Target, a chemotaxis protein from Thermotogae: MYYRSKENGIFNFNLYSNYKAVGSRYIATRPTEQEDVVEELNSEDDAKLFEEFIWASLQRVRDYIDFKDFDSFCHGRR

Starting antibody Fv, with heavy (HC) and light (LC) chains each numbered sequentially: VH: QVQLQESGPGLVKPSQTLSLTCSFSGFSLDTFLILIGWIRQPSGKGLEWLAYIDVDDEKLYNPSLKSRLTISKDTSKNQVSLKITSVTAADTAVYFCARARAFTFDYWGQGTLVTVSS VL: DIQMTQSTSSLSASVGDRVTITCRASQRINRRLAWYQQKPGKAVKLLIYYASSLQSGVPSRFSGSGSGTDYTLTISSLQQEDFATYFCQQVQNLPHTFGQGTKLEIK

Backbone model:
Amino acid sequence: MYYRSKENGIFNFNLYSNYKAVGSRYIATRPTEQEDVVEELNSEDDAKLFEEFIWASLQRVRDYIDFKDFDSFCHGRR
Amino acid sequence: QVQLQESGPGLVKPSQTLSLTCSFSGFSLDTFLILIGWIRQPSGKGLEWLAYIDVDDEKLYNPSLKSRLTISKDTSKNQVSLKITSVTAADTAVYFCARARAFTFDYWGQGTLVTVSS
Amino acid sequence: DIQMTQSTSSLSASVGDRVTITCRASQRINRRLAWYQQKPGKAVKLLIYYASSLQSGVPSRFSGSGSGTDYTLTISSLQQEDFATYFCQQVQNLPHTFGQGTKLEIK
């Protein structure tokens, strides 16, 4: 699955060994152990919500998603 | 405000098909990772997830019931339907529809009782 | 399938008590767990998602914690309106299974 970040370009999630929220950031770790910032969120809570969004997305069949999908997902809360 | 309401037949005879409709308002099924799901609860028992349907018409079924279940949507009417074929007394339950956000059900209907009896 | 076990089926408490309800998964679920409240004649209400995140509009006396296989819902000061049945649900693997429920009753 490909993800288009708001400002950090396009990520192929098949190329990373690990993904998690750390503080207000969503971090992808390469097999070489180098870390890339996938997204900078407005808060630690938003980064946790983003982590849940990405995990849920991986359970679906879409080939790519972008930050607008996450933004719409958040607005769908209210 | 988000609302969901189930409608169903109340009483169904064994071997027949149970048909349920979820009508919802306060949102449209138009957002990725917002789904409609069906859950049932036999009297005095726990909850059992049955199916999900999403904006992309992607469907997920509980494997234990998959051969008997069909979920469908009519986005123009804000409705989702569930059919259960070949019902038995074991299908007697309260049936809920609910909206899911990343598979967690944030809004539920009141539920509708369906009794399978001769 | 992942089995969700709530070891206590019924629990008696008084207004003002601190109440803890537990839920155990048969395998690790990586905090992909929700808590729900069910009252007779009312729609089921989501309290907690992702093990510890509070749903909008839920009072702050509700909190969730846990990791791996063991999770808890805590009500810090029980109110009259909190007497209900509480269910956990894992959303790590399909089928997304529920615990059998814990009924919280007036002492």

All structures and outcomes here are computational predictions, untested by experiment.

## Mutant 1

Q: How is binding affected by HC R101W?

A: Hardly at all, as predicted. Both residues lie against target F73 and R77 and hydrogen-bond to the F73 backbone. Tryptophan removes a positive charge beside R77 and reaches target L49, but neither brings a net benefit. The parent sequence stays.

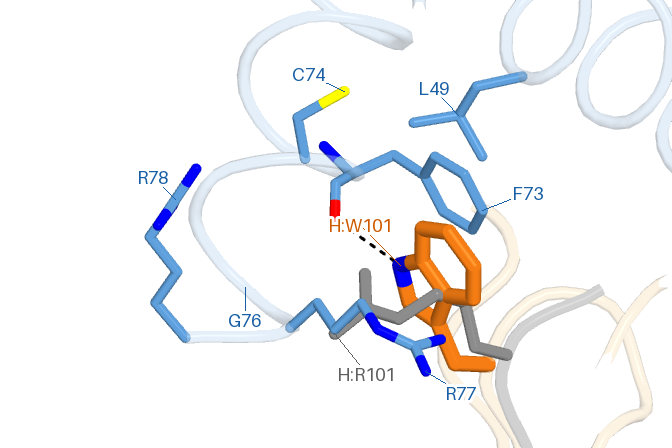
HC R101W, with the old side chain gray, the new one orange, and target residues including L49, F73 and R77 blue. In every panel, a dashed line is a polar contact in that particular model; the discussion ignores those that don't recur across predictions.

## Mutant 2

Q: Is HC T31F with HC R101L an upgrade?

A: Yes, a large predicted upgrade. In CDR-H1, threonine touched only target S72, whereas phenylalanine also covers D69 and F73. In CDR-H3, leucine rests on target F73, G76 and R77 without arginine's charge. Better burial of F73 may explain the gain, though neither edit can be credited alone. Both enter the parent sequence.

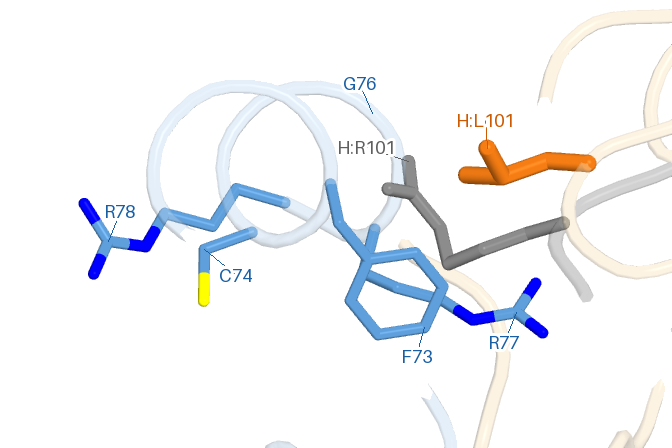
HC R101L beside target F73, G76 and R77.

## Mutant 3

Q: Does HC L101E improve recognition of the target?

A: No, predicted recognition worsens sharply. Glutamate forms a salt bridge with target R77 but gives up F73 and G76. The pose shifts, and HC F31 leaves target D69 and F73. The charge pair apparently cannot replace nonpolar packing.

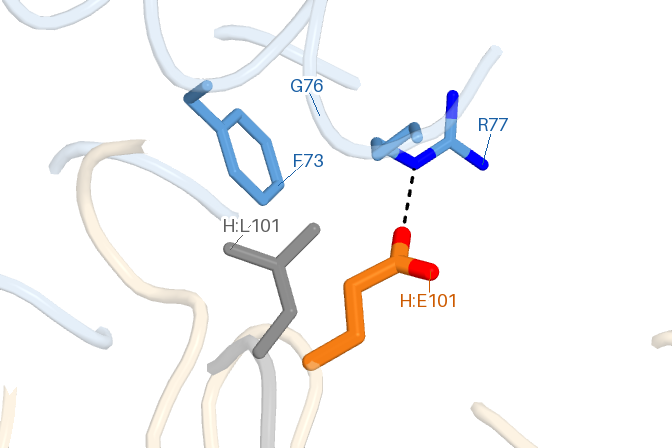
HC L101E with target F73, G76 and R77.

## Mutant 4

Q: What does HC E58D do to binding?

A: Very little in the model. The shorter CDR-H2 acid loses contact with target V61 but keeps its salt bridge to R60, which probably matters more. The parent sequence keeps glutamate.

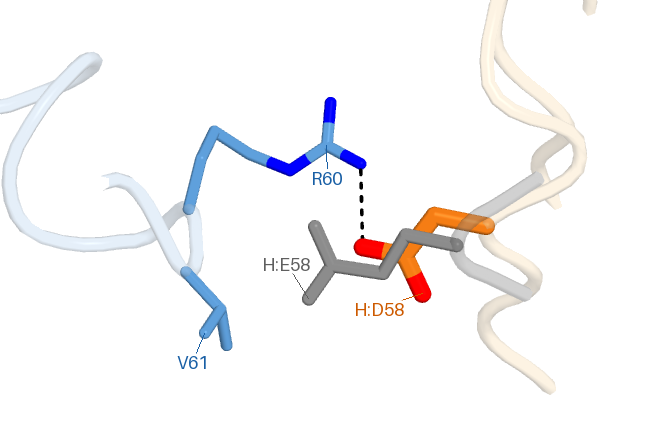
HC E58D near target R60 and V61.

## Mutant 5

Q: Is HC D56W an upgrade?

A: No, a predicted downgrade. This CDR-H2 aspartate forms a salt bridge with target R62. Tryptophan lies against that arginine instead, which seems a poor trade for an opposite charge.

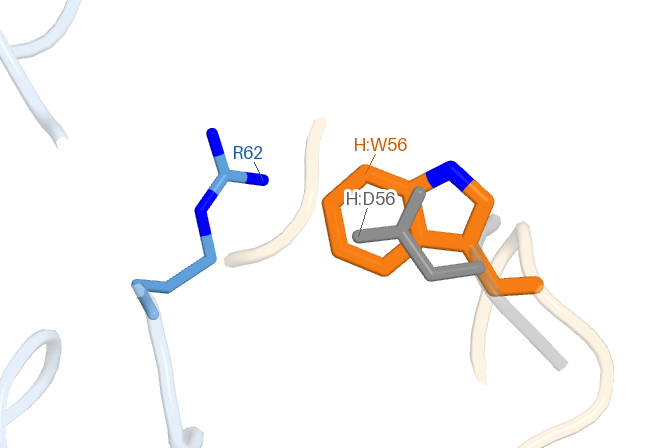
HC D56W beside target R62.

## Mutant 6

Q: Do HC T104Q and LC Y49Q together improve recognition?

A: No, computed recognition is essentially unaffected. HC T104 only grazed target R77, and its replacement makes no lasting contact. At framework position LC 49, a hydrogen bond to R77 replaces packing against it, perhaps an even exchange. Neither edit is kept.

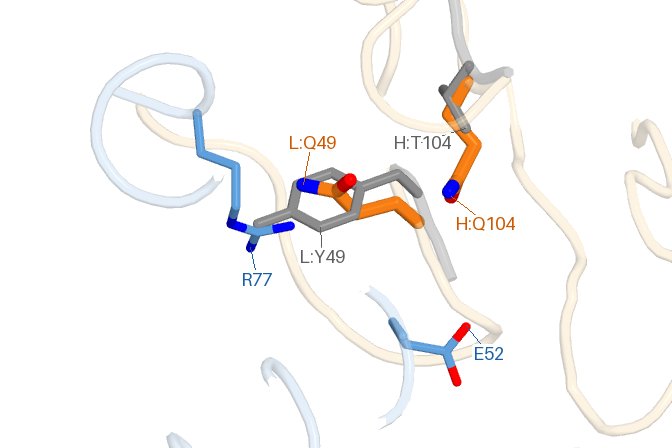
LC Y49Q and HC T104Q with target E52 and R77.

## Mutant 7

Q: How is binding affected by LC R32H?

A: Positively, according to the prediction. Histidine in CDR-L1 preserves the packing against target W55 and adds a hydrogen bond to it, while LC Y50 settles against target E51 and E52. The compact ring may fit this patch better than arginine. The edit joins the parent sequence.

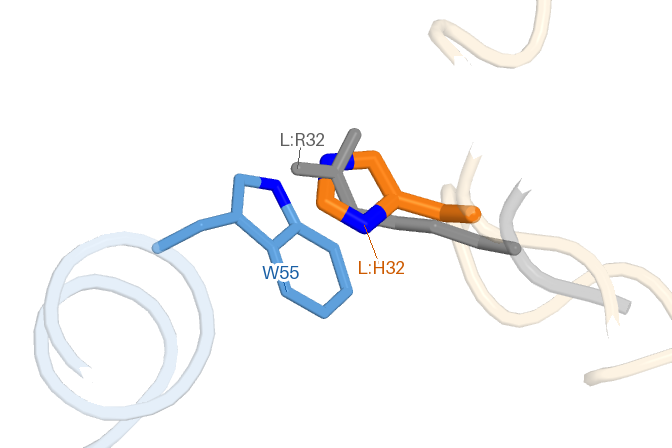
LC R32H next to target W55.

## Mutant 8

Q: Is HC L33P with HC F103R an upgrade?

A: No, a severe predicted downgrade. HC L33 touched target F53 and A56, and HC F103 lay against target W55, Q59 and R60. The mutant cannot be placed reliably, so its contacts are unknown. Arginine might be repelled by R60, but this pair alone cannot assign blame.

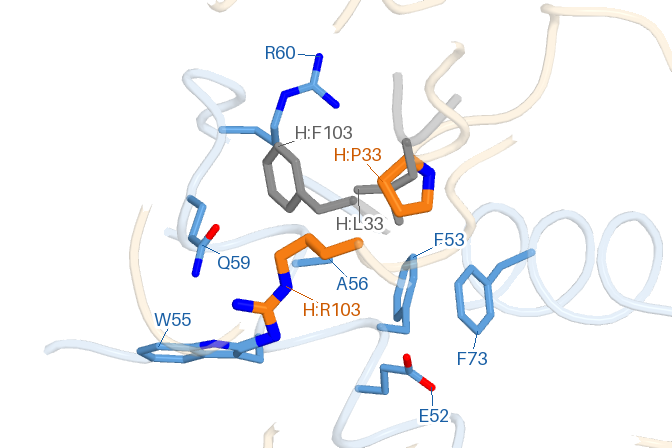
HC L33P and HC F103R among target F53, W55, A56, Q59 and R60.

## Mutant 9

Q: Does HC F31L confer better recognition?

A: No, modelled recognition worsens. Leucine touches target H75 in place of D69, S72 and F73, and neighbouring HC F32 loses target S57 and R60. Being hydrophobic seems insufficient here, and the ring's size and flat shape probably help seat the loop.

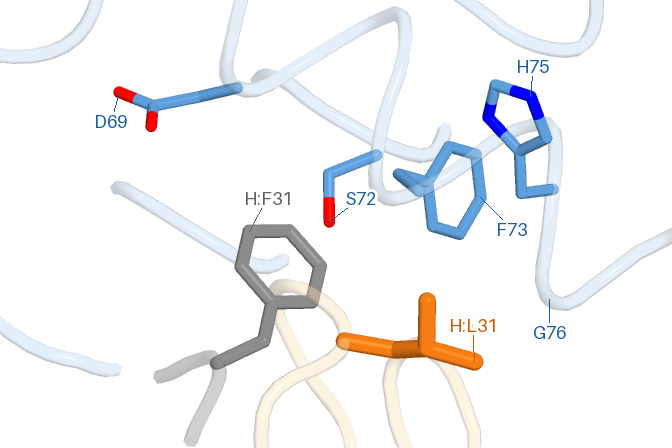
HC F31L with target D69, S72, F73 and H75.

## Mutant 10

Q: How does HC D54E affect binding?

A: Very negatively, in the prediction. Either acid at this CDR-H2 position packs and pairs with target R60, so the local contacts do not explain the drop. Elsewhere, HC F31 loses target D69 and F73, and HC F32 loses target S57. Accommodating the extra methylene may displace CDR-H1.

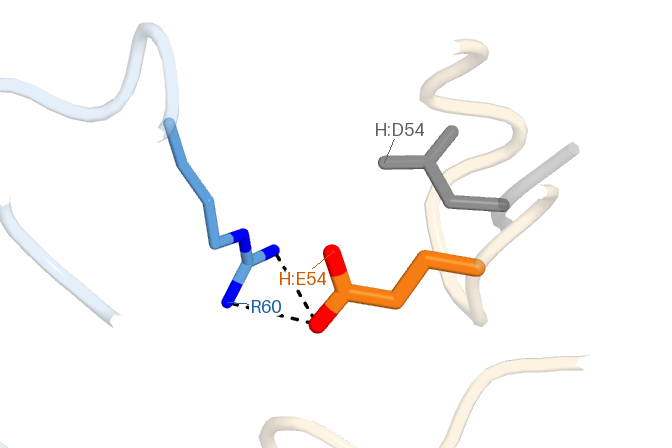
HC D54E beside target R60.

## Mutant 11

Q: Is HC F32Q an upgrade?

A: No, a computed downgrade. Phenylalanine spans target S57, R60, R62, I65 and D69. Glutamine retains the R62 contact and the backbone hydrogen bond with R60, and hydrogen-bonds to D69. That evidently falls short of the ring's broad packing.

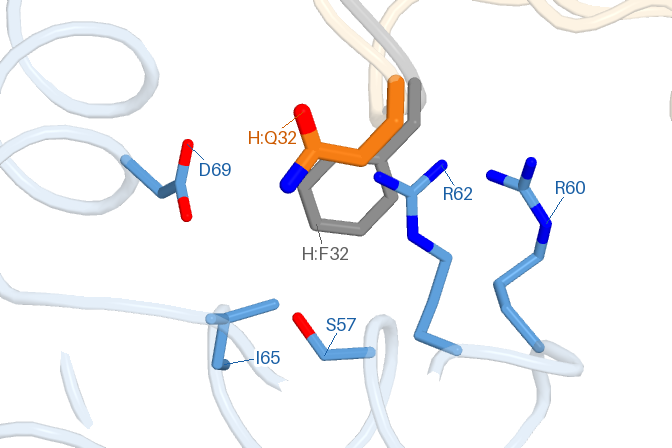
HC F32Q amid target S57, R60, R62, I65 and D69.

## Mutant 12

Q: Does HC D54E with HC L101D improve recognition?

A: No, predicted recognition is far worse. The acids form salt bridges with target R60 and R77 respectively, but HC 101 and HC F31 both lose target F73. HC D54E is already very damaging alone, so the share due to HC L101D is unclear.

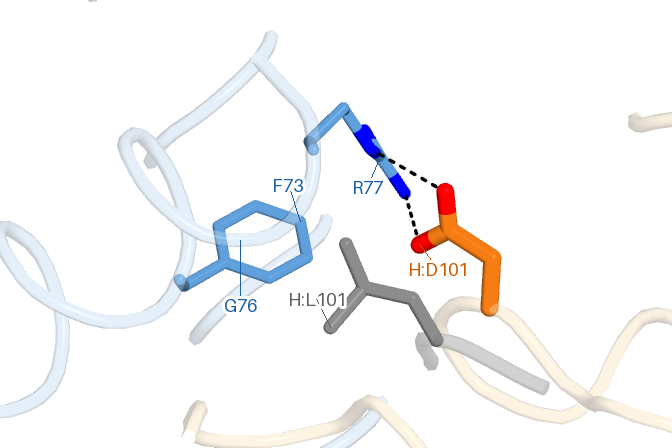
HC L101D near target F73, G76 and R77.

## Mutant 13

Q: How is binding affected by HC L101Q?

A: Predicted binding falls steeply. Glutamine touches target R77 and hydrogen-bonds to the G76 backbone, but loses leucine's contact with F73. Since this neutral residue fares much like glutamate, lost F73 packing is a likelier common cause than charge.

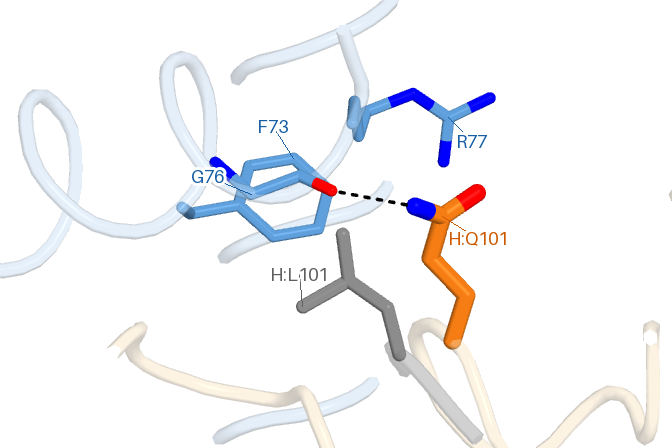
HC L101Q with target F73, G76 and R77.

## Mutant 14

Q: Is HC L33P alone an upgrade?

A: Yes, a predicted upgrade. Leucine touched target F53 and A56, whereas proline sits against D69, S72 and F73, taking over D69 and F73 from HC F31. HC L35 and HC E58 gain packing against target R60, and LC Q92 gains a backbone hydrogen bond with target Q59. Proline's rigid ring may set CDR-H1 in a more suitable shape. The edit joins the parent sequence, and it suggests that mutant 8 suffers from HC F103R or from the combination.

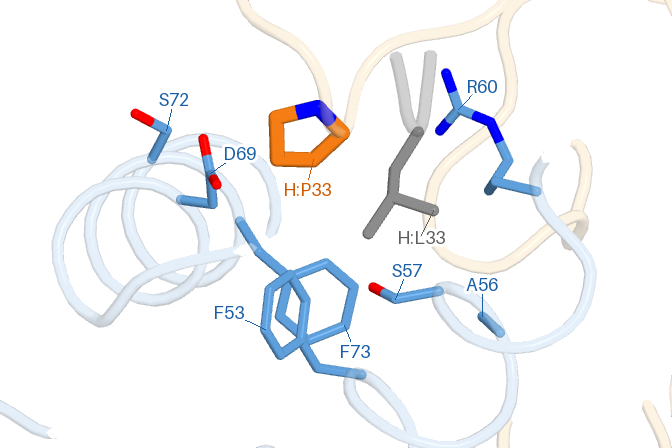
HC L33P with target F53, A56, D69, S72 and F73.

## Mutant 15

Q: Does LC N93S confer improved recognition?

A: No, recognition is predicted to stay about the same. This CDR-L3 asparagine only brushes target W55 and Q59, and serine just skims Q59, so little seems to depend on it. The parent sequence stands.

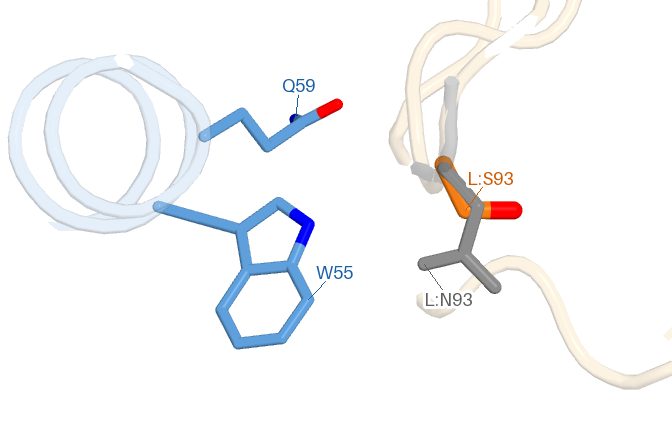
LC N93S near target W55 and Q59.

## What the predictions favor

The best design carries HC T31F, HC L33P, HC R101L and LC R32H, and is predicted to be far better than the start: VH: QVQLQESGPGLVKPSQTLSLTCSFSGFSLDFFPILIGWIRQPSGKGLEWLAYIDVDDEKLYNPSLKSRLTISKDTSKNQVSLKITSVTAADTAVYFCARALAFTFDYWGQGTLVTVSS VL: DIQMTQSTSSLSASVGDRVTITCRASQRINRHLAWYQQKPGKAVKLLIYYASSLQSGVPSRFSGSGSGTDYTLTISSLQQEDFATYFCQQVQNLPHTFGQGTKLEIK

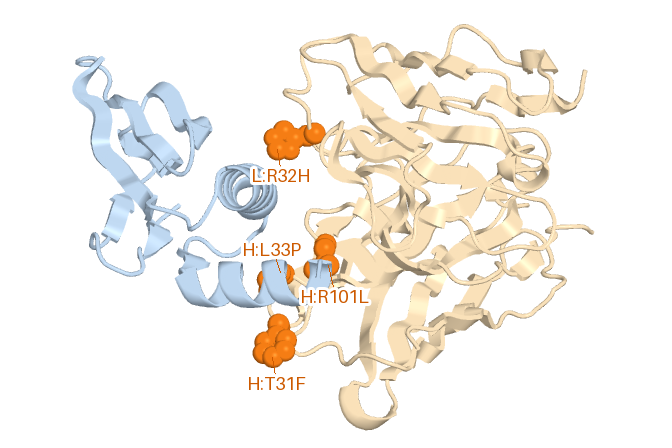
The final complex, with the target pale blue, the binder pale orange and side chains that differ from the start as orange spheres.

The predictions favor nonpolar cover around target F73, with leucine at HC 101 and proline at HC 33. Phenylalanine beats leucine at HC 31, although that comparison precedes the proline, after which the ring touches only target S72.

Target R60 and R62 call for acids in CDR-H2: aspartate at HC 54 and HC 56, and either acid at HC 58. Broad aromatic packing from HC F32 complements them. HC F103 covers target A56, Q59 and R60, though it is never edited alone.

On the light chain, histidine is preferred to arginine at LC 32, against target W55. LC Y50 meets target K48, E51 and E52, and CDR-L3 hydrogen-bonds to target Q59. LC 93 tolerates serine, and LC 49 and HC 104 jointly tolerate glutamine.

The predictions disfavor acids or glutamine at HC 101, glutamine at HC 32, a longer acid at HC 54, tryptophan at HC 56 and probably arginine at HC 103. In these models, a new polar contact does not repay the loss of packing at HC 32 or HC 101.